The target was the acyl-CoA thioesterase YbgC from Acetobacteraceae, and the binder was a nanobody; residues in both are numbered sequentially along the chains shown.

Target sequence: MAKHSIRIRVYYEDTDAGGVMYHARYLAFAERARTEALRSCQASVLDLAQDYNMCFVVANANISYKRPLKLDDEVTVTTILQEIQGATTVLLQLFTVGALLYASMEVKLACLSTQTMRPVRMPEKWKVALLAISP

Starting nanobody, the first template: QVQLQESGGGLVQAGGSLRLSCAGSGRLSDLDLVAWFRQAPGKEREFVSSIDISSGKIVYRDSVKGRFTIARDNAANAVYLQMNSLKPEDTAVYYCAALDEPKSRAYWGQGTQVTVSS

Structure prediction before any mutation:
Amino acid sequence: MAKHSIRIRVYYEDTDAGGVMYHARYLAFAERARTEALRSCQASVLDLAQDYNMCFVVANANISYKRPLKLDDEVTVTTILQEIQGATTVLLQLFTVGALLYASMEVKLACLSTQTMRPVRMPEKWKVALLAISP
Amino acid sequence: QVQLQESGGGLVQAGGSLRLSCAGSGRLSDLDLVAWFRQAPGKEREFVSSIDISSGKIVYRDSVKGRFTIARDNAANAVYLQMNSLKPEDTAVYYCAALDEPKSRAYWGQGTQVTVSS
Repeated sequence: MAKHSIRIRVYYEDTDAGGVMYHARYLAFAERARTEALRSCQASVLDLAQDYNMCFVVANANISYKRPLKLDDEVTVTTILQEIQGATTVLLQLFTVGALLYASMEVKLACLSTQTMRPVRMPEKWKVALLAISP
Repeated sequence: QVQLQESGGGLVQAGGSLRLSCAGSGRLSDLDLVAWFRQAPGKEREFVSSIDISSGKIVYRDSVKGRFTIARDNAANAVYLQMNSLKPEDTAVYYCAALDEPKSRAYWGQGTQVTVSS
């Protein structure tokens, strides 16, 4: 199935005093997951910067929280391609523990030139990496 | 909607060659990218090669550079993967995939088995 997953354990640094994961930490875990999905297809974000003077930025994120992640949970963050058009892509990112869904996120990324900070068409290797995680 | 179909798989001895073909129910020249992926049993699907339809730019997985060649034939409405110097580790189901960026859609074929015996 066309998807990519990583597993991340929830630590003290990710939680409030009650052991519940802060909402902002979902964004950080999601970014790690996207970065590793691209790396797994030999399309690292560092290569994008070094070889093309381009980067991905988040243009929009929509998160639905269904169940709280807590200290010591091991969450699987799964990344799936939803849409891709030239300079932009929409990814679905799912946070699961076992078979249960804890959160979902749709994130829109834009590929920008690091020199102008304007949208630019992503290079072929990054389009291939995103195709690799299409459903 | 585009339907992709792979052909050309089979059994071959190490060092041999096969040519895979990817055909579409619609014109492949209307797509943005066509790519080959492969998946061995118990392993994750991995990228093999791609061709950008408009620019002609080609990308290869490092482990197949120099052995595999991707090419397209607009008259035949097909994209080919020529696989030379095959090794047992090339054994996998090979999938054709394509990207239609204006429609924000990806298409996958059903796969064709390639088996390389030692």

All structures and changes in binding described here were computed by a structure prediction model, which scored the interface of each variant; none was measured.

## Mutant 1: D32->E/E101->D

D32->E/E101->D, within the binding region of the binder, was predicted to disfavor binding to the target relative to the template. D32, in CDR1, had formed a salt bridge with the target's R121. E101, in CDR3, had bridged both R121 and K127 of the target, and its side chain had hydrogen-bonded to the backbone of G86. In the mutant neither new side chain was placed with confidence. Both substitutions kept the negative charge and changed only the side-chain length, so reach probably mattered at one or both positions. The pair could not be separated, and the template was retained.

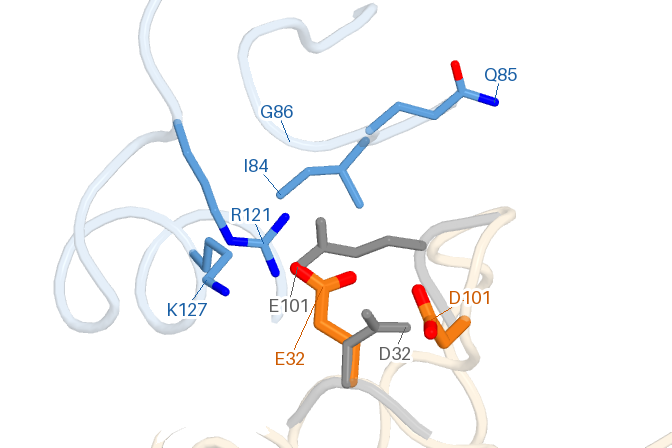
Close-up of D32->E/E101->D laid onto the earlier design's pose, with the old side chains gray, the new ones orange and the target's residues, including G86, R121 and K127, blue. Throughout, dashed lines are the polar contacts of just the one model drawn; the discussion ignores those that don't recur across predictions.

## Mutant 2: E101->Q

Due to E101->Q, the modelled interaction was severely undermined. The template's E101 in CDR3 had carried salt bridges to the target's R121 and K127 and a hydrogen bond to the backbone of G86. Q101 could not be positioned reliably in the predicted complex. Glutamine is nearly the same size as glutamate but has no charge, so the likely reason was the loss of a negative charge facing two basic target residues. The template was unchanged.

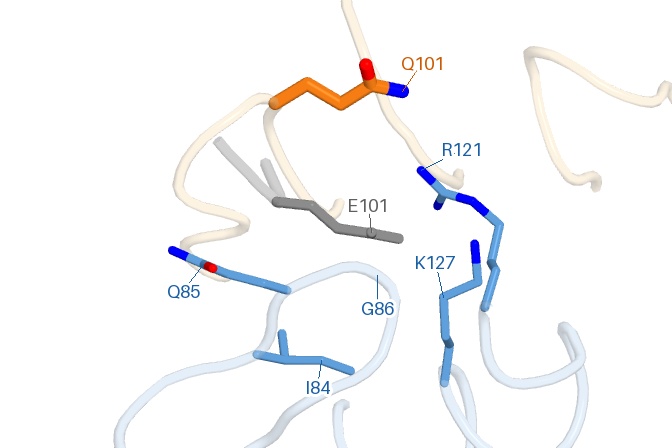
Close-up of E101->Q, with the target's I84, Q85, G86, R121 and K127.

## Mutant 3: A97->T

With A97->T, predicted binding came out weaker than for the template. A97, at the start of CDR3, had rested against the target's L131, whereas T97 made only marginal contact with it. Two neighboring contacts also disappeared: binder K57 no longer packed on target E124, nor binder W108 on L131. The weakened nonpolar contact with L131 may account for the result. The template was kept.

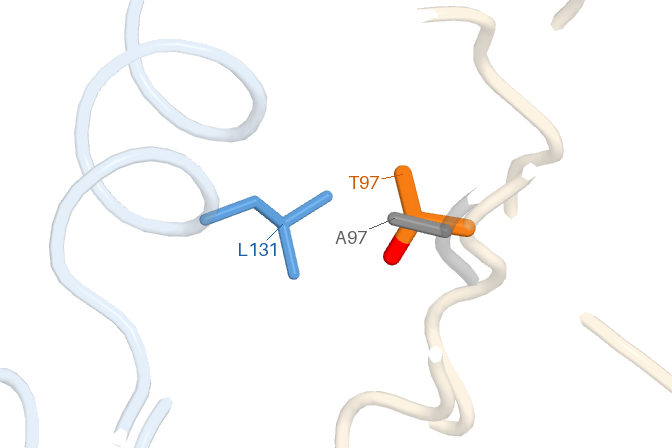
Close-up of A97->T beside the target's L131.

## Mutant 4: S55->T/A97->V

S55->T/A97->V left predicted binding about where it was. In CDR2, S55 had scarcely met the target's E124, and T55 made no lasting contact at all. In CDR3, V97 maintained the packing on target L131 that A97 had provided, and the binder's W108 additionally packed on target S134. The preserved nonpolar contact at L131 was consistent with the neutral outcome, although the two substitutions were not tested apart. The template stood.

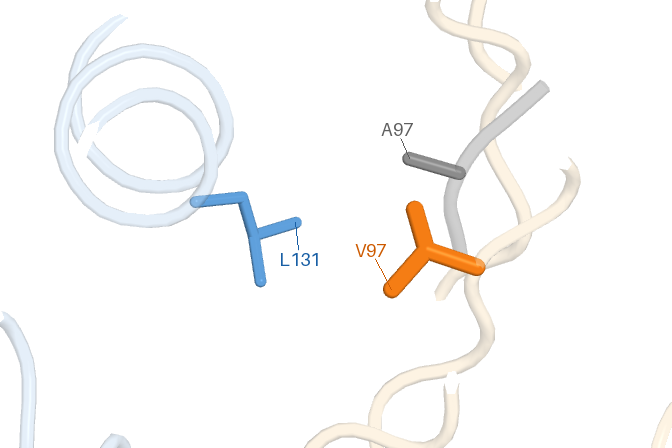
Close-up of A97->V beside the target's L131.

## Mutant 5: S50->N/A97->P

According to the prediction, S50->N/A97->P made the binder no better or worse at holding the target. S50, in CDR2, had lightly touched the target's V128; N50 packed on V128 and hydrogen-bonded to E124. P97 still packed on target L131, and binder F37 gained a contact with V128. Against these gains, binder D52 lost its packing on E124 and its salt bridge with K127. The new polar contact and the lost ionic one may have offset each other. The template was not replaced.

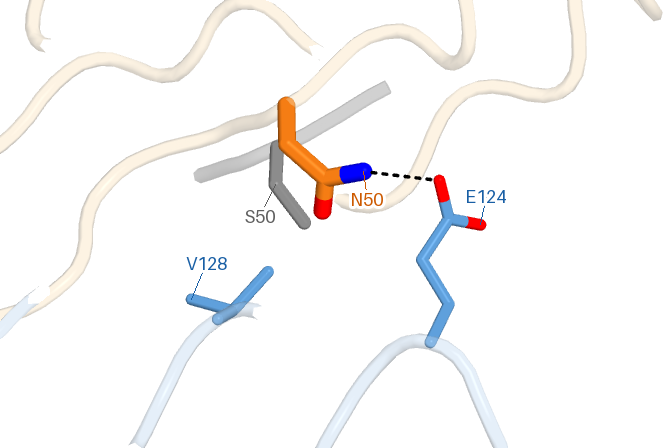
Close-up of S50->N with the target's E124 and V128.

## Mutant 6: S104->T

S104->T, in the CDR3 part of the binding region, was predicted to disfavor binding to the target. S104 had packed on the target's E83 and hydrogen-bonded to Q85. T104 kept the first contact but lost the second. Threonine retains the hydroxyl group and adds a methyl, so the small increase in bulk may have been poorly tolerated here. The template remained in place.

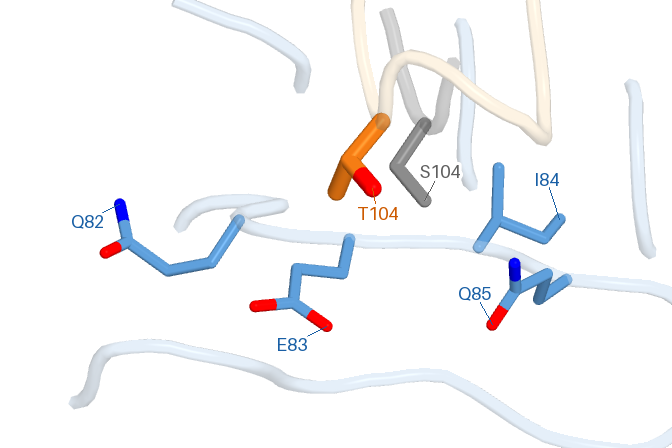
Close-up of S104->T with the target's Q82, E83, I84 and Q85.

## Mutant 7: D52->R/S104->F

Due to D52->R/S104->F, the predicted interaction was badly undermined. D52, in CDR2, had formed a salt bridge with the target's K127 while sitting close to the like-charged E124. S104, in CDR3, had packed on target E83 and hydrogen-bonded to Q85. Neither replacement had a dependable position in the model. R52 would place a positive charge where an acid had paired with K127, and F104 is far bulkier than serine; either could have caused the loss, and the mutant does not show which. The template was retained.

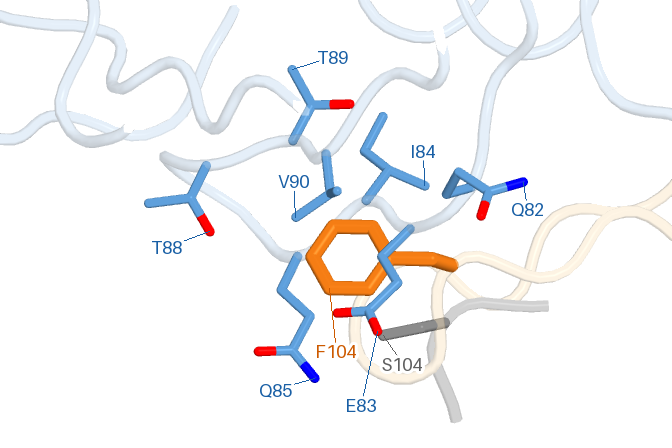
Close-up of S104->F laid onto the earlier design's pose, with target residues including E83, I84 and Q85.

## Mutant 8: S55->R/A97->S

With S55->R/A97->S, predicted binding came out about equal to that of the template. S55, in CDR2, had only grazed the target's E124; R55 instead lay near target R121, which has the same charge. In CDR3, S97 still packed on target L131, as A97 had. Binder L33 lost its packing on V128. The small S97 evidently could maintain the modelled L131 contact, but the contacts alone do not explain why the losses cost so little. The template was unchanged.

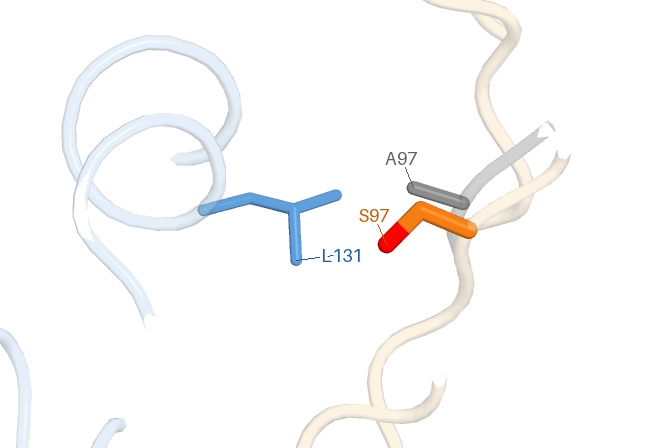
Close-up of A97->S beside the target's L131.

## Mutant 9: A98->G/L99->F

A98->G/L99->F pushed predicted binding sharply downward. Both residues lie in CDR3: A98 had barely reached the target's L131, while L99 had packed on I84. After the substitutions, neither position was modelled with confidence. Phenylalanine is larger than leucine and glycine makes a backbone more flexible, so either change could have disturbed the loop; the result belongs to the pair. The template was kept.

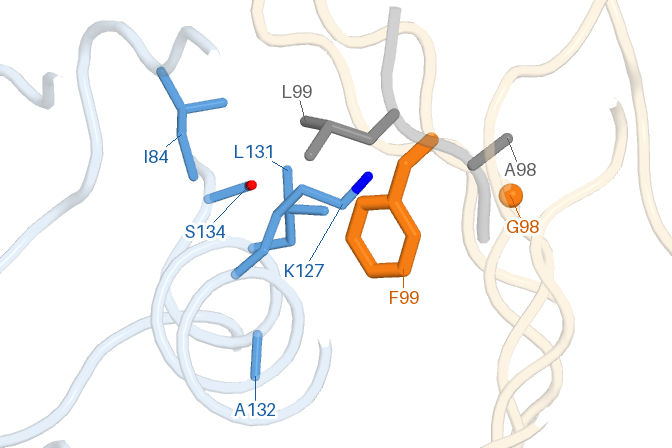
Close-up of A98->G/L99->F with the target's I84, K127, L131, A132 and S134.

## Mutant 10: D52->E/P102->R

According to the prediction, D52->E/P102->R made the binder better at holding the target. In CDR2, E52 reproduced the contacts of D52: packing on the target's E124, a salt bridge with K127, and the unfavorable closeness of its charge to E124. In CDR3, P102 had only brushed target Q85, and R102 settled into no lasting contact. The listed contacts therefore do not explain the gain, nor can it be assigned to either substitution. This mutant became the new template, carrying E52 and R102.

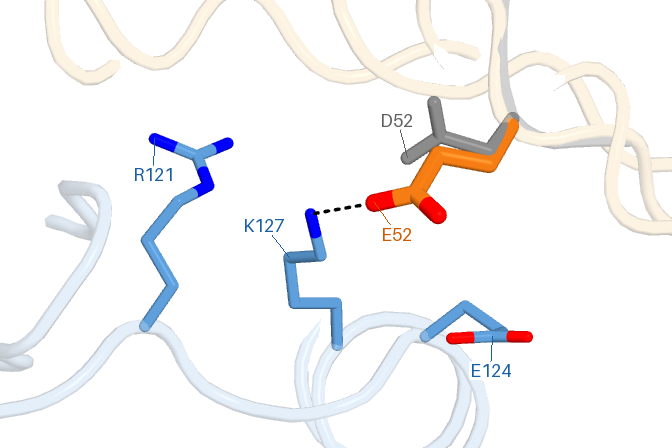
Close-up of D52->E with the target's R121, E124 and K127.

## Mutant 11: K57->S

K57->S, within the CDR2 part of the binding region, was predicted to favor binding to the target. In the new template, K57 had hydrogen-bonded to the target's Y52; S57 hydrogen-bonded to E124 instead. Binder S104 lost its hydrogen bond to target Q85, yet the overall prediction still improved. A lysine might have been expected to suit an acidic neighbor, but the short, polar serine appeared able to engage E124 directly, which may have helped. S57 was carried into the next template.

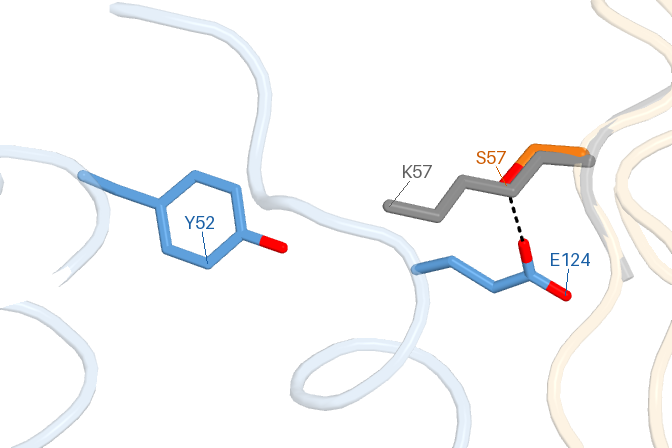
Close-up of K57->S with the target's Y52 and E124.

## Mutant 12: E101->D/A106->F

Due to E101->D/A106->F, the modelled interaction was strongly undermined. In CDR3, E101 had packed on the target's Q85, hydrogen-bonded to the backbone of G86 and bridged R121 and K127. D101 packed on G86 and kept only the R121 salt bridge. A106 had barely touched L131 and S134, whereas F106 packed on L81, L131, S134 and P135; binder S104 also regained its hydrogen bond to Q85. The added contacts did not compensate. The lost ionic contact with K127 may have contributed, but the bulk of F106 could not be excluded. The template was retained.

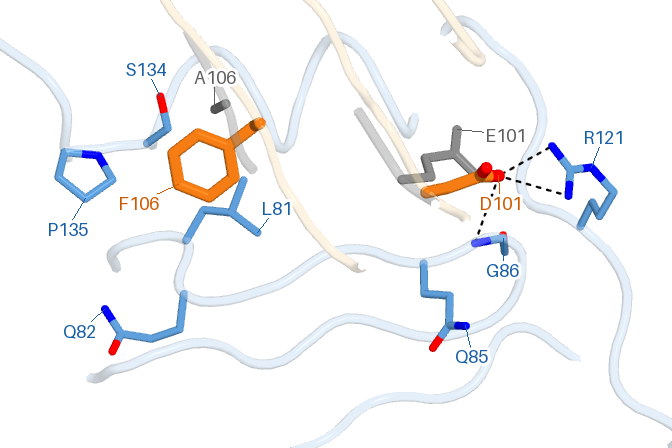
Close-up of E101->D/A106->F, with target residues including L81, G86, R121, S134 and P135.

## Mutant 13: I51->V

With I51->V, predicted binding came out about equal to that of the template. I51, in CDR2, had barely met the target's E124, and V51 did the same. The two side chains are both nonpolar and differ little in size, which probably explains the indifference. The template did not change.

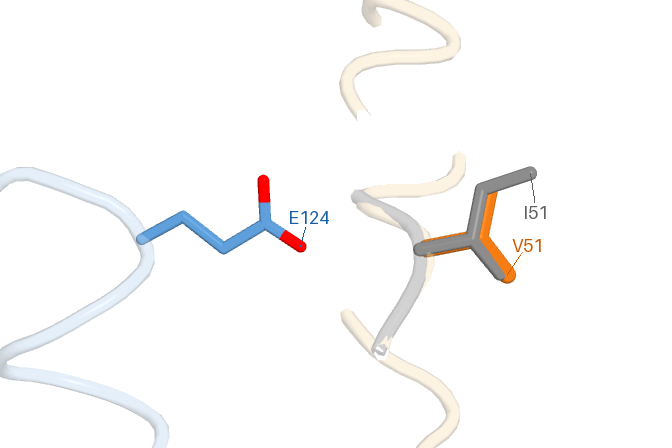
Close-up of I51->V near the target's E124.

## Mutant 14: L33->S/S57->R

L33->S/S57->R pushed predicted binding downward. L33, in CDR1, had packed on the target's E124, K127 and V128; S33 kept only a hydrogen bond to E124. In CDR2, S57 had hydrogen-bonded to E124, while R57 held no stable contact. Binder R61 gained packing on target Q42, and binder W108 gained packing on A132 but lost its hydrogen bond to S134. Exchanging a nonpolar side chain for a small polar one at position 33 may have weakened the contact with V128, though S57->R may share responsibility. The template was kept.

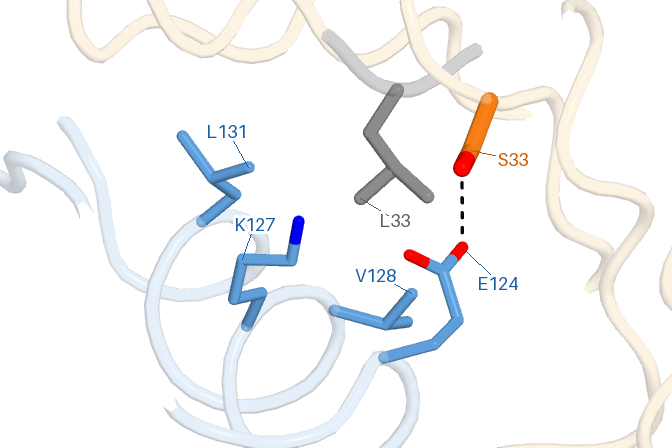
Close-up of L33->S with the target's E124, K127, V128 and L131.

## Mutant 15: L33->W

According to the prediction, L33->W made the binder much worse at holding the target. The template's L33 had packed on the target's E124, K127 and V128, but W33 had no trustworthy placement in the model. Tryptophan is also largely nonpolar, so its much greater size was the more likely difficulty. The template stood.

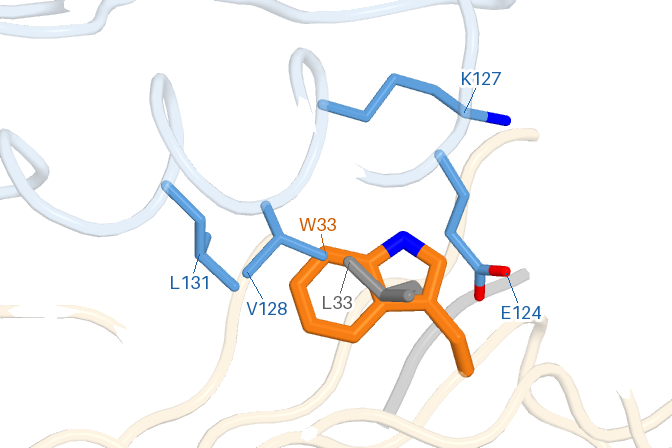
Close-up of L33->W with the target's E124, K127, V128 and L131.

## Mutant 16: A35->R

A35->R, within the binding region of the binder, was predicted to strongly disfavor binding to the target. A35, assigned to CDR1, had made slight contact with the target's L131. R35 could not be located reliably. A long, charged side chain probably suited the surroundings of a nonpolar leucine poorly. The template was unchanged.

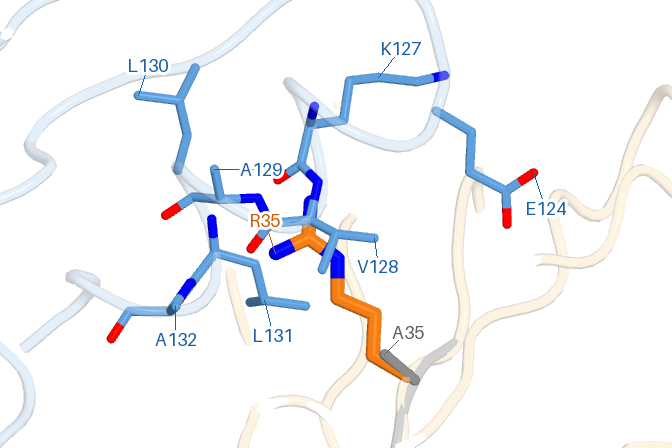
Close-up of A35->R laid onto the earlier design's pose, with target residues including V128, L131 and A132.

## Mutant 17: L99->I

Due to L99->I, the predicted interaction was reinforced. I99, in CDR3, packed on the target's I84, K127 and L131, exactly as L99 had. Nearby, binder S104 gained a backbone-to-backbone hydrogen bond with I84 and a hydrogen bond to Q85, while losing the bond from its side chain to the I84 backbone. Binder L33 no longer packed on K127. Leucine and isoleucine are equally large and nonpolar, so the benefit may have come through the altered S104 contacts. I99 was carried into the template.

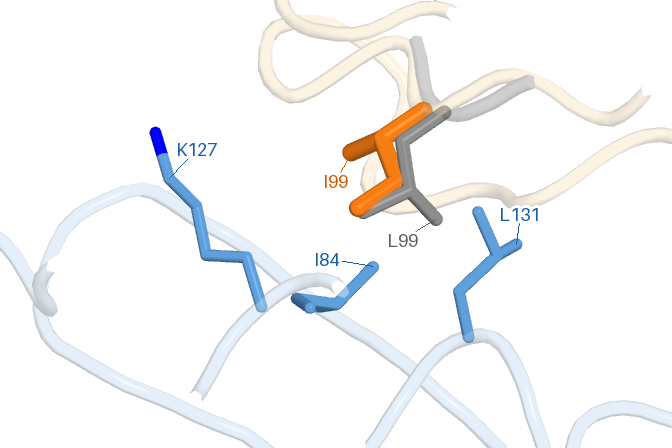
Close-up of L99->I with the target's I84, K127 and L131.

## Mutant 18: A106->K

With A106->K, predicted binding came out far weaker than for the template. A106, in CDR3, had lightly touched the target's L81, L131 and S134; K106 packed on L81 and S134. Binder R45 gained a hydrogen bond to the backbone of S134, but binder S104 lost its packing on E83 and its backbone-to-backbone hydrogen bond with I84. The larger side chain may have displaced this part of CDR3. The template was retained.

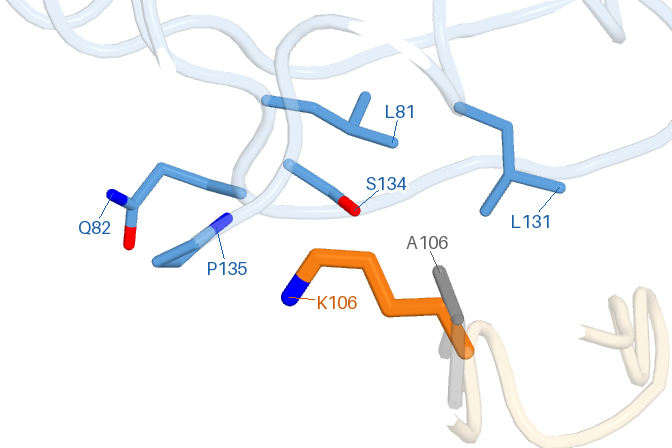
Close-up of A106->K, with target residues including L81, L131, S134 and P135.

## The final design

The best design overall was the template left after L99->I. It combined D52->E/P102->R, K57->S and L99->I, and was predicted to bind far better than the starting nanobody.

Final sequence: QVQLQESGGGLVQAGGSLRLSCAGSGRLSDLDLVAWFRQAPGKEREFVSSIEISSGSIVYRDSVKGRFTIARDNAANAVYLQMNSLKPEDTAVYYCAAIDERKSRAYWGQGTQVTVSS

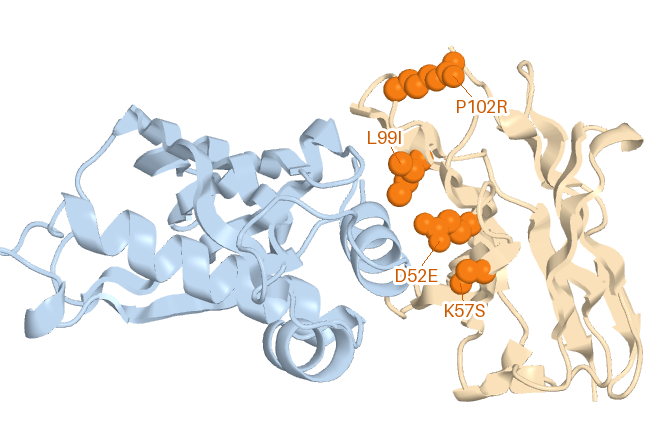
The whole final complex, with the target pale blue, the binder pale orange and the side chains that differ from the start shown as orange spheres.

## What this target favored in a binder

The predictions favored an acidic side chain at binder position 101, facing the target's R121 and K127. Glutamate was the best residue tried: removing its charge was strongly disfavored, and both mutants with the shorter aspartate were worse, though each carried a second substitution. Position 52 also favored an acid near K127. Glutamate there belonged to an improved pair, and arginine to a much weaker one.

A second group of positions met the nonpolar surface around the target's V128, L131 and I84. Position 33 favored leucine over tryptophan and, less certainly, serine. Position 99 favored isoleucine over leucine, while phenylalanine failed only in combination. Position 97 accepted alanine and, within neutral pairs, valine, proline or serine, provided that contact with L131 persisted; threonine lost most of it.

Small side chains were favored where space appeared limited. Serine at 104 outperformed threonine, and serine at 57 improved on lysine while engaging the target's E124. Alanine was preferred at 35 over arginine and at 106 over lysine, with phenylalanine at 106 also doing badly alongside E101->D. The predictions therefore advise against bulk at these sites, loss of the acid at 101, and judging a substitution by the number of contacts it adds.